Point mutations in a nanobody against the flagellar brake protein YcgR

The target is the c-di-GMP-binding flagellar brake protein YcgR from Chitinivorax.

Target sequence, possibly a single domain: MSEQRQHPRTQVHLRAALFQAGSREPIKGQTVEISVSGAGILTDIALRSGQQYRMILEIFNVSAGEKQYIETMIDVIHCSLVGNISQFRCGVKYVQPSADFKAKIGKLIRS

Starting nanobody, numbered sequentially along the chain: QVQLQESGGGLVQAGGSLRLSCAASGNISSLNFIGWYRQAPGKEREFVAAIAILDITEYADSVKGRFTISRDNAKNTVYLQMNSLKPEDTAVYYCASDKRRYWGQGTQVTVSS

Backbone model:
């Protein structure tokens, strides 16, 4: 079914750390889907709409045989409790992602 | 509740090394953040170093290049390797996590000139 989406979403489960401005303590996350413009993320603490976060994603570089880390600022579109009381499903949008971030996300979506 | 216990402090000469341990009572991988802090007499507690999920590390400017934080999940312990110690590093050192809401007794580090 064609929804109002402009970009395809791919189920890719990446470990994430999300840092709020002024805090050294990350919120733990994991992507459930990614696109070229944003991601769906499960987090252990709710992300606040209107708050920006610095999101770091762990990816596996198959050709180098090692983990790599990419990051971007994100805006939170929505965030709601799912299932039990300790898991939140959040939709986020990348804010001015770097060329490197875009290239690596694109590779994960095409694979 | 995850409990944390600091150890490894002592007296060391300037230029020497010391390794502090922060042992957790539960699975250390359940903690999103473990940080070392220190408090010298008459001063406020200050951040020293931290290790977070994805093995992300952060250091205070005053200790960069001299201190190294690491995590051993099998031993449920975070280590702070302190090299090139200076008298200014003299303090009680504390570890804390995102799940721990109070300061313990800490471990005394004394660096003599």
């Amino acid at each position: 079914m064609s929804e109002q989406r402009q970009h395809p979403r791919t189920q890719v489960h990446l470990r994430a750390a999300l840092f709020q401005a002024g805090s050294r303590e990350p919120i733990k996350g994991q992507t459930v889907e990614i696109s070229v413009s944003g991601a769906g993320i499960l987090t252990d603490i709710a992300l606040r709409s209107g708050q920006q976060y610095r999101m770091i994603l762990e990816i596996f570089n198959v050709s180098a045989g090692e983990k790599q880390y990419i990051e971007t600022m994100i805006d939170v579109i929505h965030c709601s409790l799912v299932g039990n009381i300790s898991q939140f499903r959040c939709g986020v949008k990348y804010v001015q992602p770097s060329a490197d971030f875009k290239a690596k996300i694109g590779k994960l979506i095409r694979s | 509740q995850v409990q944390l216990q600091e150890s490894g402090g002592g007296l060391v000469q300037a230029g020497g090394s010391l390794r502090l341990s922060c042992a957790a009572s539960g699975n250390i991988s359940s903690l999103n953040f473990i940080g070392w802090y220190r408090q010298a007499p008459g001063k406020e507690r200050e951040f020293v170093a931290a290790i977070a999920i994805l093995d992300i590390t952060e250091y205070a400017d005053s200790v960069k290049g001299r201190f190294t934080i690491s995590r051993d999940n099998a031993k449920n312990t975070v280590y702070l390797q302190m090299n090139s110690l200076k008298p200014e590093d003299t303090a009680v050192y504390y570890c804390a996590s995102d799940k721990r809401r109070y300061w313990g007794q800490g471990t005394q580090v004394t660096v003599s000139s």

All structures and binding effects described here are predicted by computation, and none is measured in the laboratory.

The A52V mutation, in CDR2 of the starting nanobody, is predicted to be strongly detrimental to binding. Binder Ala52 rests against target Pro26, whereas the valine mutant cannot be placed on the target with confidence. The space beside the proline ring may be too tight for a branched side chain. The starting design remains the template, the best design so far and the basis for the next mutant.

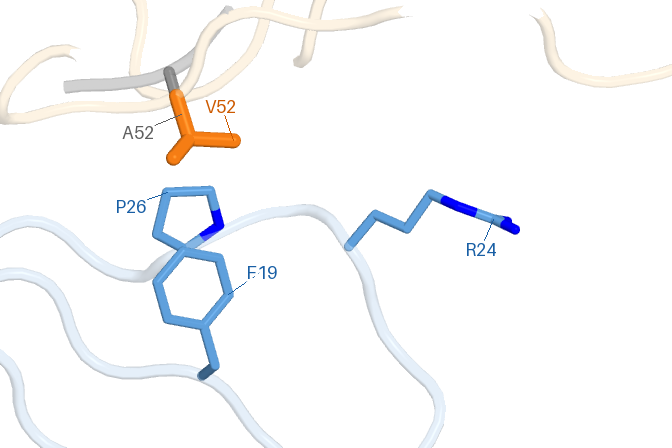
A52V overlaid on the template's pose near target Phe19, Arg24 and Pro26, with the old side chain in gray, the new one in orange and target residues in blue. Here and below, any dashes link polar atoms that lie close in one sampled model; the text follows the consensus of the predictions, so the two can differ.

The I53P mutant, also in CDR2, is predicted to be a much weaker binder than the template. Binder Ile53 contacts target Ala17, Pro26 and Lys28, and with proline there is no reliable model of the complex. Proline offers less nonpolar reach and restricts the backbone, either of which could unsettle the loop.

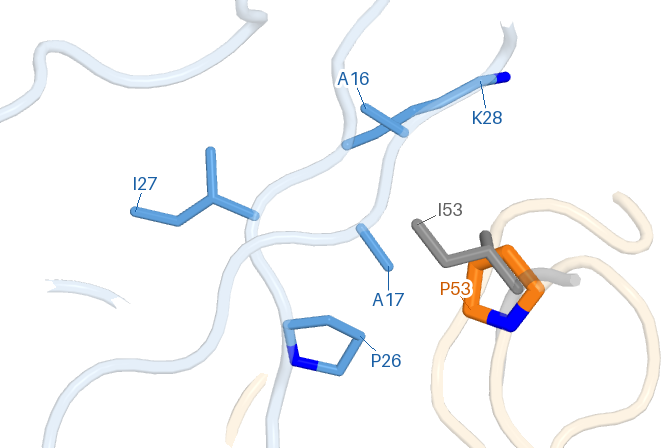
I53P overlaid on the template's pose, with target Ala16, Ala17, Pro26, Ile27 and Lys28.

The nanobody bearing F33L in CDR1 is expected to bind far less well than the template. Binder Phe33 lies against the target loop formed by Arg24, Glu25 and Pro26, but the leucine mutant finds no convincing binding position. Leucine is also hydrophobic, which suggests that the size or flat face of the ring matters.

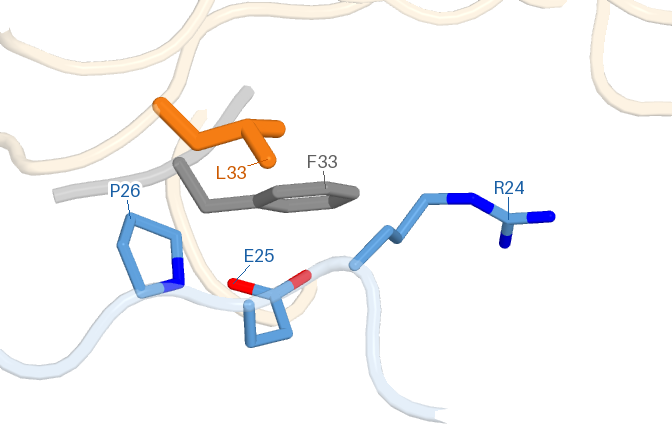
F33L with target Arg24, Glu25 and Pro26.

For binding to the target, the CDR2 mutation I56L is predicted to be beneficial. Binder Ile56 touches target Phe19 and the target's own Ile56, and the leucine keeps only the Phe19 contact in this model. Nearby, binder Leu54 also loses touch with target Ile56 but gains a backbone hydrogen bond to target Tyr69. Moving the side-chain branch away from the backbone may let CDR2 settle into a position that allows this bond. The I56L mutant becomes the template.

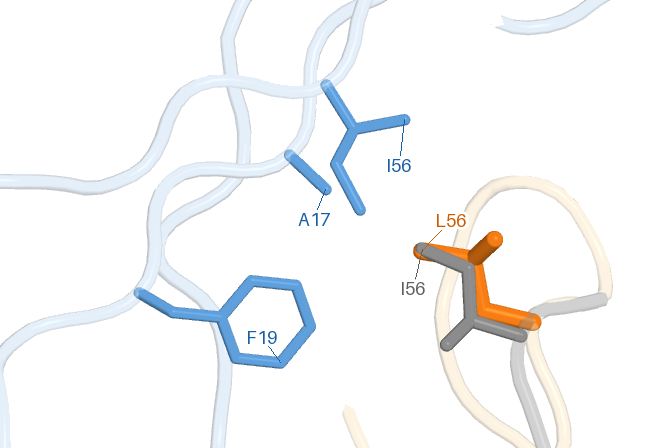
I56L with target Ala17, Phe19 and Ile56.

The L54P mutant, built from this template, is computed to be the weaker binder by a wide margin. In CDR2, binder Leu54 sits against target Arg15, Ala16, Ala17, Glu58 and Tyr69, in addition to its backbone hydrogen bond. The mutant's placement is too uncertain to assign contacts. Proline probably cannot fill the same space, and it changes the backbone just where that bond forms.

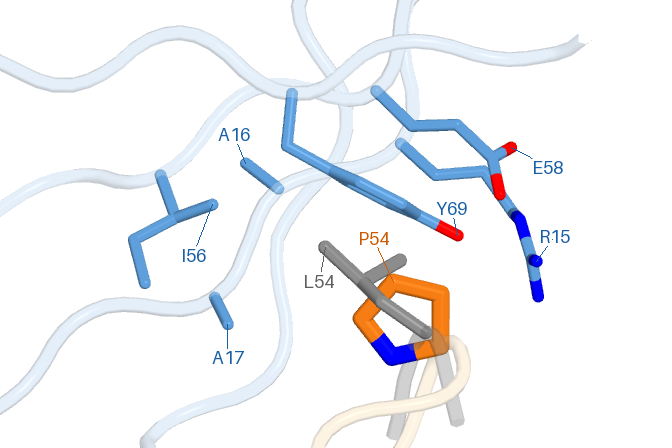
L54P overlaid on the template's pose, with target Arg15, Ala16, Ala17, Ile56, Glu58 and Tyr69.

With L54F, the nanobody is predicted to hold the target much more weakly than the template does. The phenylalanine retains the leucine's packing partners and also reaches target Ile56. However, the backbone hydrogen bond to target Tyr69 disappears, as does a hydrogen bond from binder Asn32 in CDR1 to target Asp44. The larger ring appears to be accommodated at the expense of these polar contacts.

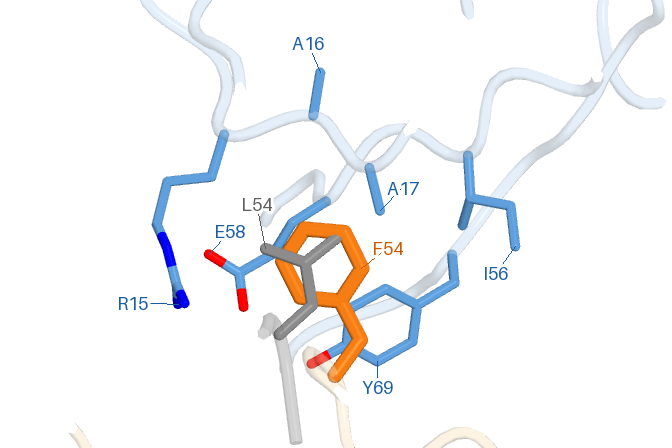
L54F with target Arg15, Ala16, Ala17, Ile56, Glu58 and Tyr69.

The CDR2 mutation E58D has a beneficial effect on predicted binding. Binder Glu58 both leans on target Arg24 and forms a salt bridge with it, while aspartate keeps the salt bridge alone. The contacts do not account for the gain, although a shorter side chain might give up less flexibility on pairing with the arginine. The template now carries both I56L and E58D.

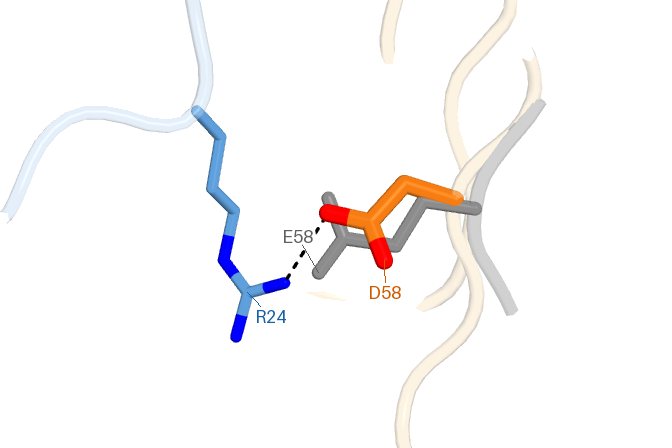
E58D with target Arg24.

The L56F mutant is modelled as a far weaker binder than this template. Here binder Leu56 touches both Phe19 and Ile56 of the target, and phenylalanine extends these contacts to Ala17. At the same time, the backbone of binder Leu54 loses its hydrogen bond to target Tyr69. The added bulk may displace CDR2, so that wider packing comes with a poorer overall fit.

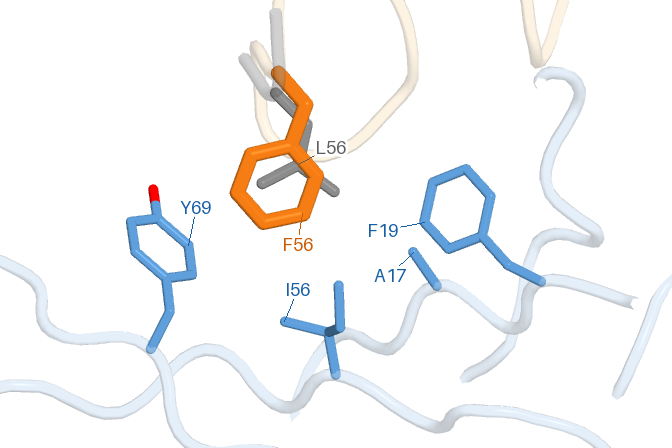
L56F with target Ala17, Phe19, Ile56 and Tyr69.

The nanobody bearing L54F, this time alongside Asp58, is expected to bind less well than the template. The ring again adds target Ile56 to the leucine's contacts, and the hydrogen bonds to target Tyr69 and Asp44 are again lost. Binder Ile53 also comes away from target Pro26 and Lys28, while binder Asn32 picks up a contact with Lys28. The loss of the same bonds in both backgrounds supports the view that phenylalanine is too large here.

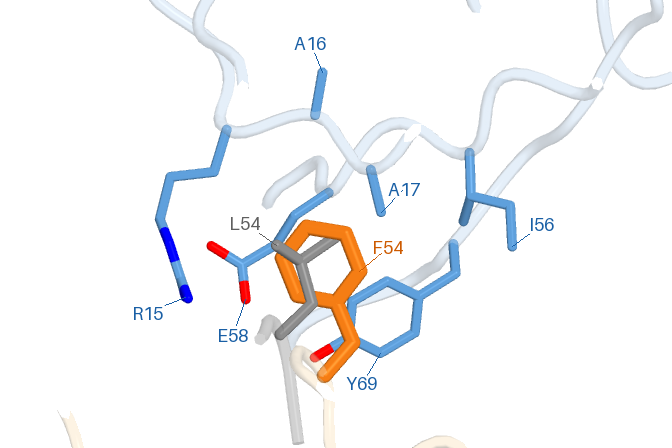
L54F in the Asp58 background, with target Arg15, Ala16, Ala17, Ile56, Glu58 and Tyr69.

For binding to the target, F33Y is predicted to be detrimental. Tyrosine at this CDR1 position covers target Arg24, Glu25 and Pro26 just as phenylalanine does, so the contacts alone do not explain the decline. One possibility is that the hydroxyl group is partly shielded from water without gaining a hydrogen-bond partner.

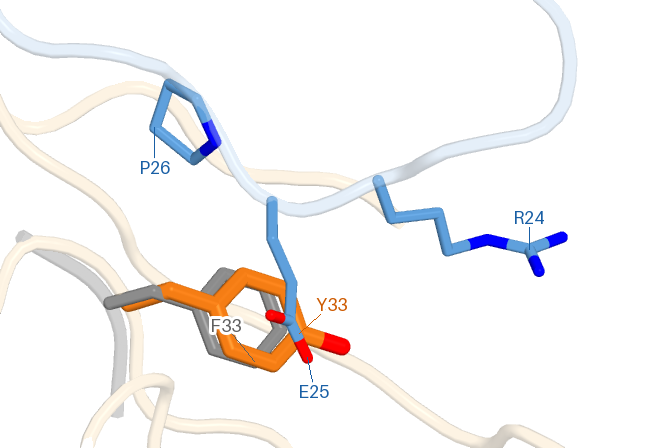
F33Y with target Arg24, Glu25 and Pro26.

The I53D mutant is computed to be much the weaker binder relative to the template. The isoleucine's packing against target Ala17, Pro26 and Lys28 gives way to a complex with no dependable arrangement. Although aspartate could in principle pair with the lysine, this result and that of I53P suggest that the site needs a sizeable nonpolar side chain.

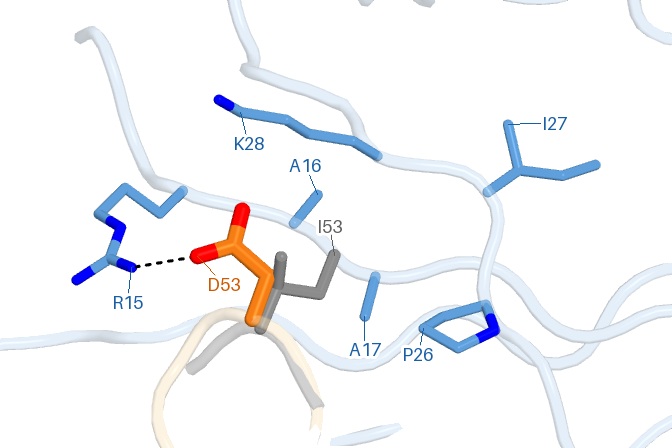
I53D with target Arg15, Ala16, Ala17, Pro26, Ile27 and Lys28.

With L54I, predicted binding falls far below that of the template. Isoleucine preserves the backbone hydrogen bond to target Tyr69 and still touches Arg15 and Tyr69, but it loses the leucine's contacts with target Ala16, Ala17 and Glu58. The hydrogen bond is therefore apparently not sufficient. Since the two side chains are isomers, the site seems to select for shape as well as hydrophobicity.

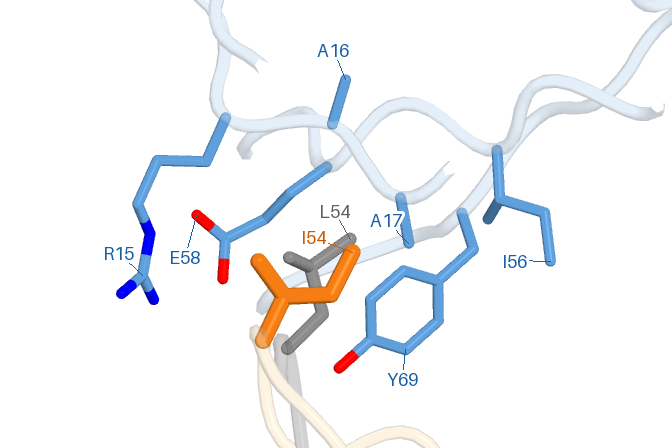
L54I with target Arg15, Ala16, Ala17, Ile56, Glu58 and Tyr69.

The D58G mutation is strongly detrimental to modelled binding. It removes the carboxylate that pairs binder Asp58 with target Arg24, and the mutant adopts no well-defined position on the target. Both glutamate and aspartate support a complex, which points to the salt bridge as an anchor, though the backbone flexibility of glycine may also contribute.

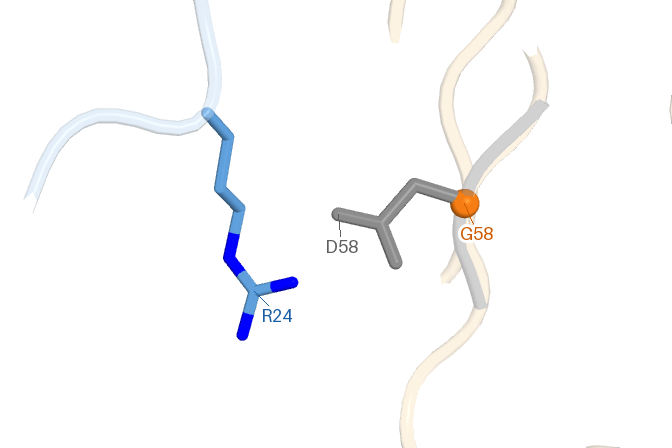
D58G overlaid on the template's pose, with target Arg24.

The R101E mutant, altered in CDR3, is predicted to be neither appreciably stronger nor weaker than the template. Binder Arg101 forms a salt bridge with target Glu25, whereas glutamate makes no lasting contact with the target. This pair evidently contributes little, perhaps because it is exposed to water and the glutamate can turn away. The template keeps Arg101.

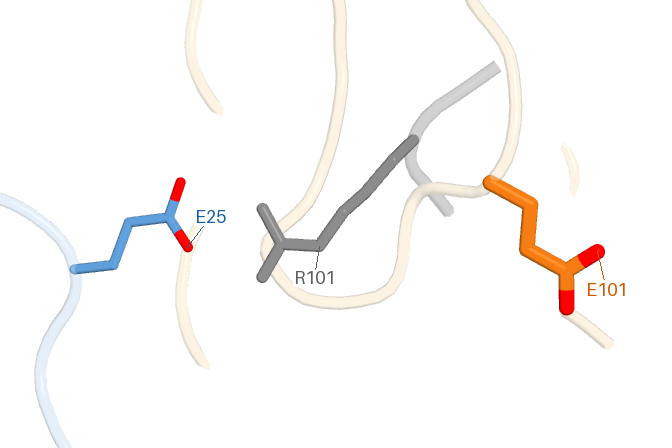
R101E with target Glu25.

The nanobody bearing F33L together with Leu56 and Asp58 is expected to bind far less well than the template. As in the starting background, replacing the ring that lies on target Arg24, Glu25 and Pro26 leaves the binding position unresolved. The mutations retained in CDR2 do not compensate for this change in CDR1.

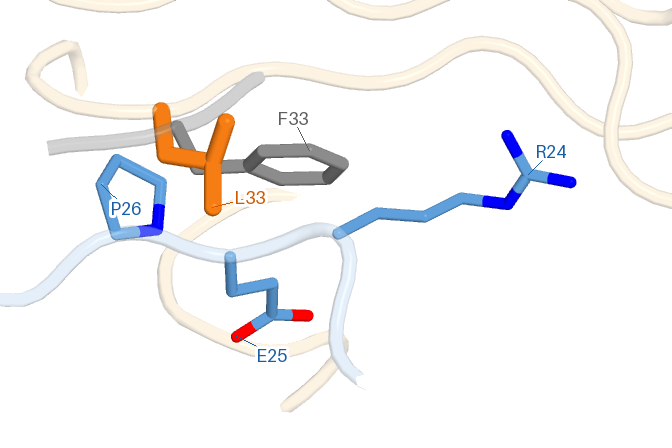
F33L overlaid on the template's pose, with target Arg24, Glu25 and Pro26.

The CDR3 mutation D98T is predicted to be detrimental to binding. Binder Asp98 only grazes target Glu25, and the same is true of threonine, so direct contacts offer no explanation. Removing an acid from beside another acid might seem helpful, but the aspartate may instead serve to maintain the shape of CDR3.

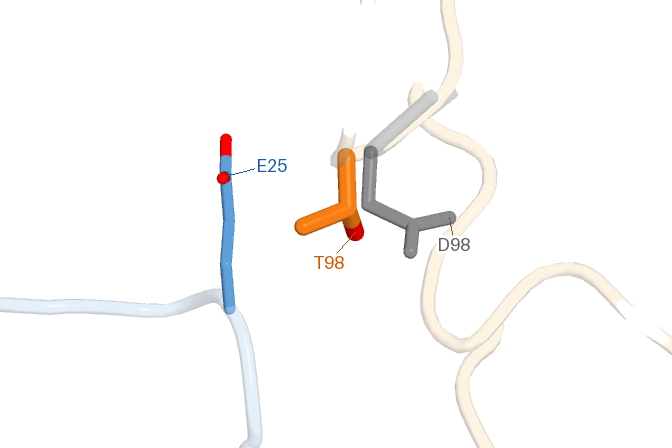
D98T with target Glu25.

The F33I mutant is computed to be a far weaker binder than the template. The nanobody also docks differently, with position 33 leaving target Arg24, Glu25 and Pro26 for target Leu81, Ser86 and Phe88. Given the poor outcome, these contacts are not evidence of a useful second site. As with leucine, an aliphatic side chain seems unable to hold the original arrangement.

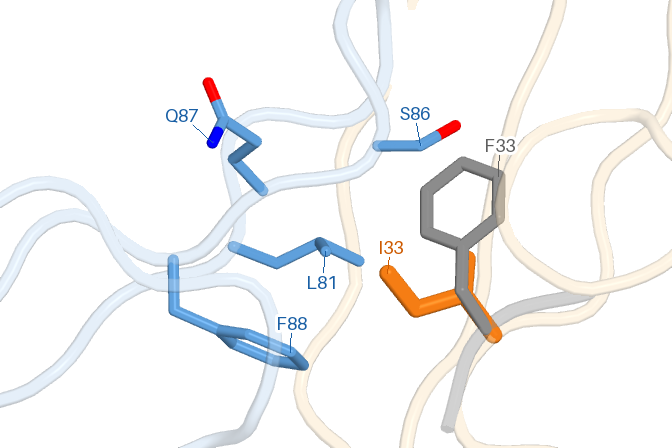
F33I with the template overlaid on the mutant's pose, showing target Leu81, Ser86, Gln87 and Phe88.

The best design overall carries I56L and E58D. It is predicted to bind far better than the starting nanobody, and its interface is modelled with confidence.

Final sequence: QVQLQESGGGLVQAGGSLRLSCAASGNISSLNFIGWYRQAPGKEREFVAAIAILDLTDYADSVKGRFTISRDNAKNTVYLQMNSLKPEDTAVYYCASDKRRYWGQGTQVTVSS

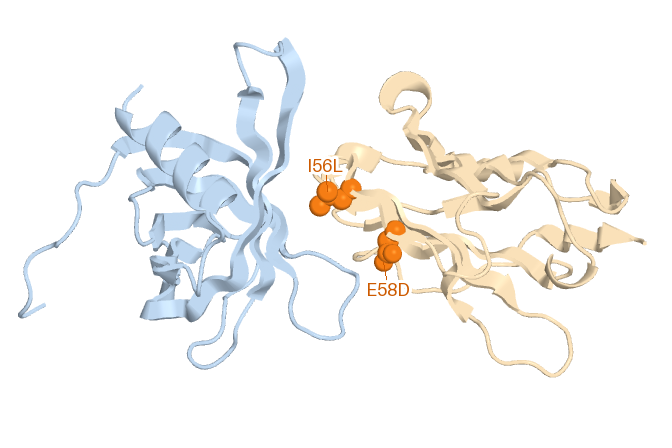
The whole final complex, with the target in pale blue, the binder in pale orange and the side chains that differ from the start as orange spheres.

Taken together, the predictions favor a binder whose CDR2 fits closely against the target's strands, supported by an aromatic ring from CDR1. Along the target loop from Arg24 to Pro26, they favor phenylalanine at binder position 33, where tyrosine is poorer and leucine or isoleucine much poorer. Within CDR2, they favor a small alanine at 52 beside target Pro26 and a nonpolar isoleucine at 53 against Ala17, Pro26 and Lys28. Leucine is preferred both at 54, against target Arg15 to Ala17, Glu58 and Tyr69, and at 56, against target Phe19 and Ile56. Target Arg24 calls for an acid at binder position 58, preferably aspartate.

The best model also has hydrogen bonds from the binder Leu54 backbone to target Tyr69 and from binder Asn32 to target Asp44, as well as framework Phe47 resting on target Arg24, although Asn32 and Phe47 are not themselves varied. In CDR3, aspartate is favored over threonine at 98, while the salt bridge from Arg101 appears dispensable. The predictions argue against valine at 52, proline or aspartate at 53, proline or isoleucine at 54, and glycine at 58. They also disfavor phenylalanine at 54 or 56, where the larger side chain touches more of the target but the interface loses hydrogen bonding.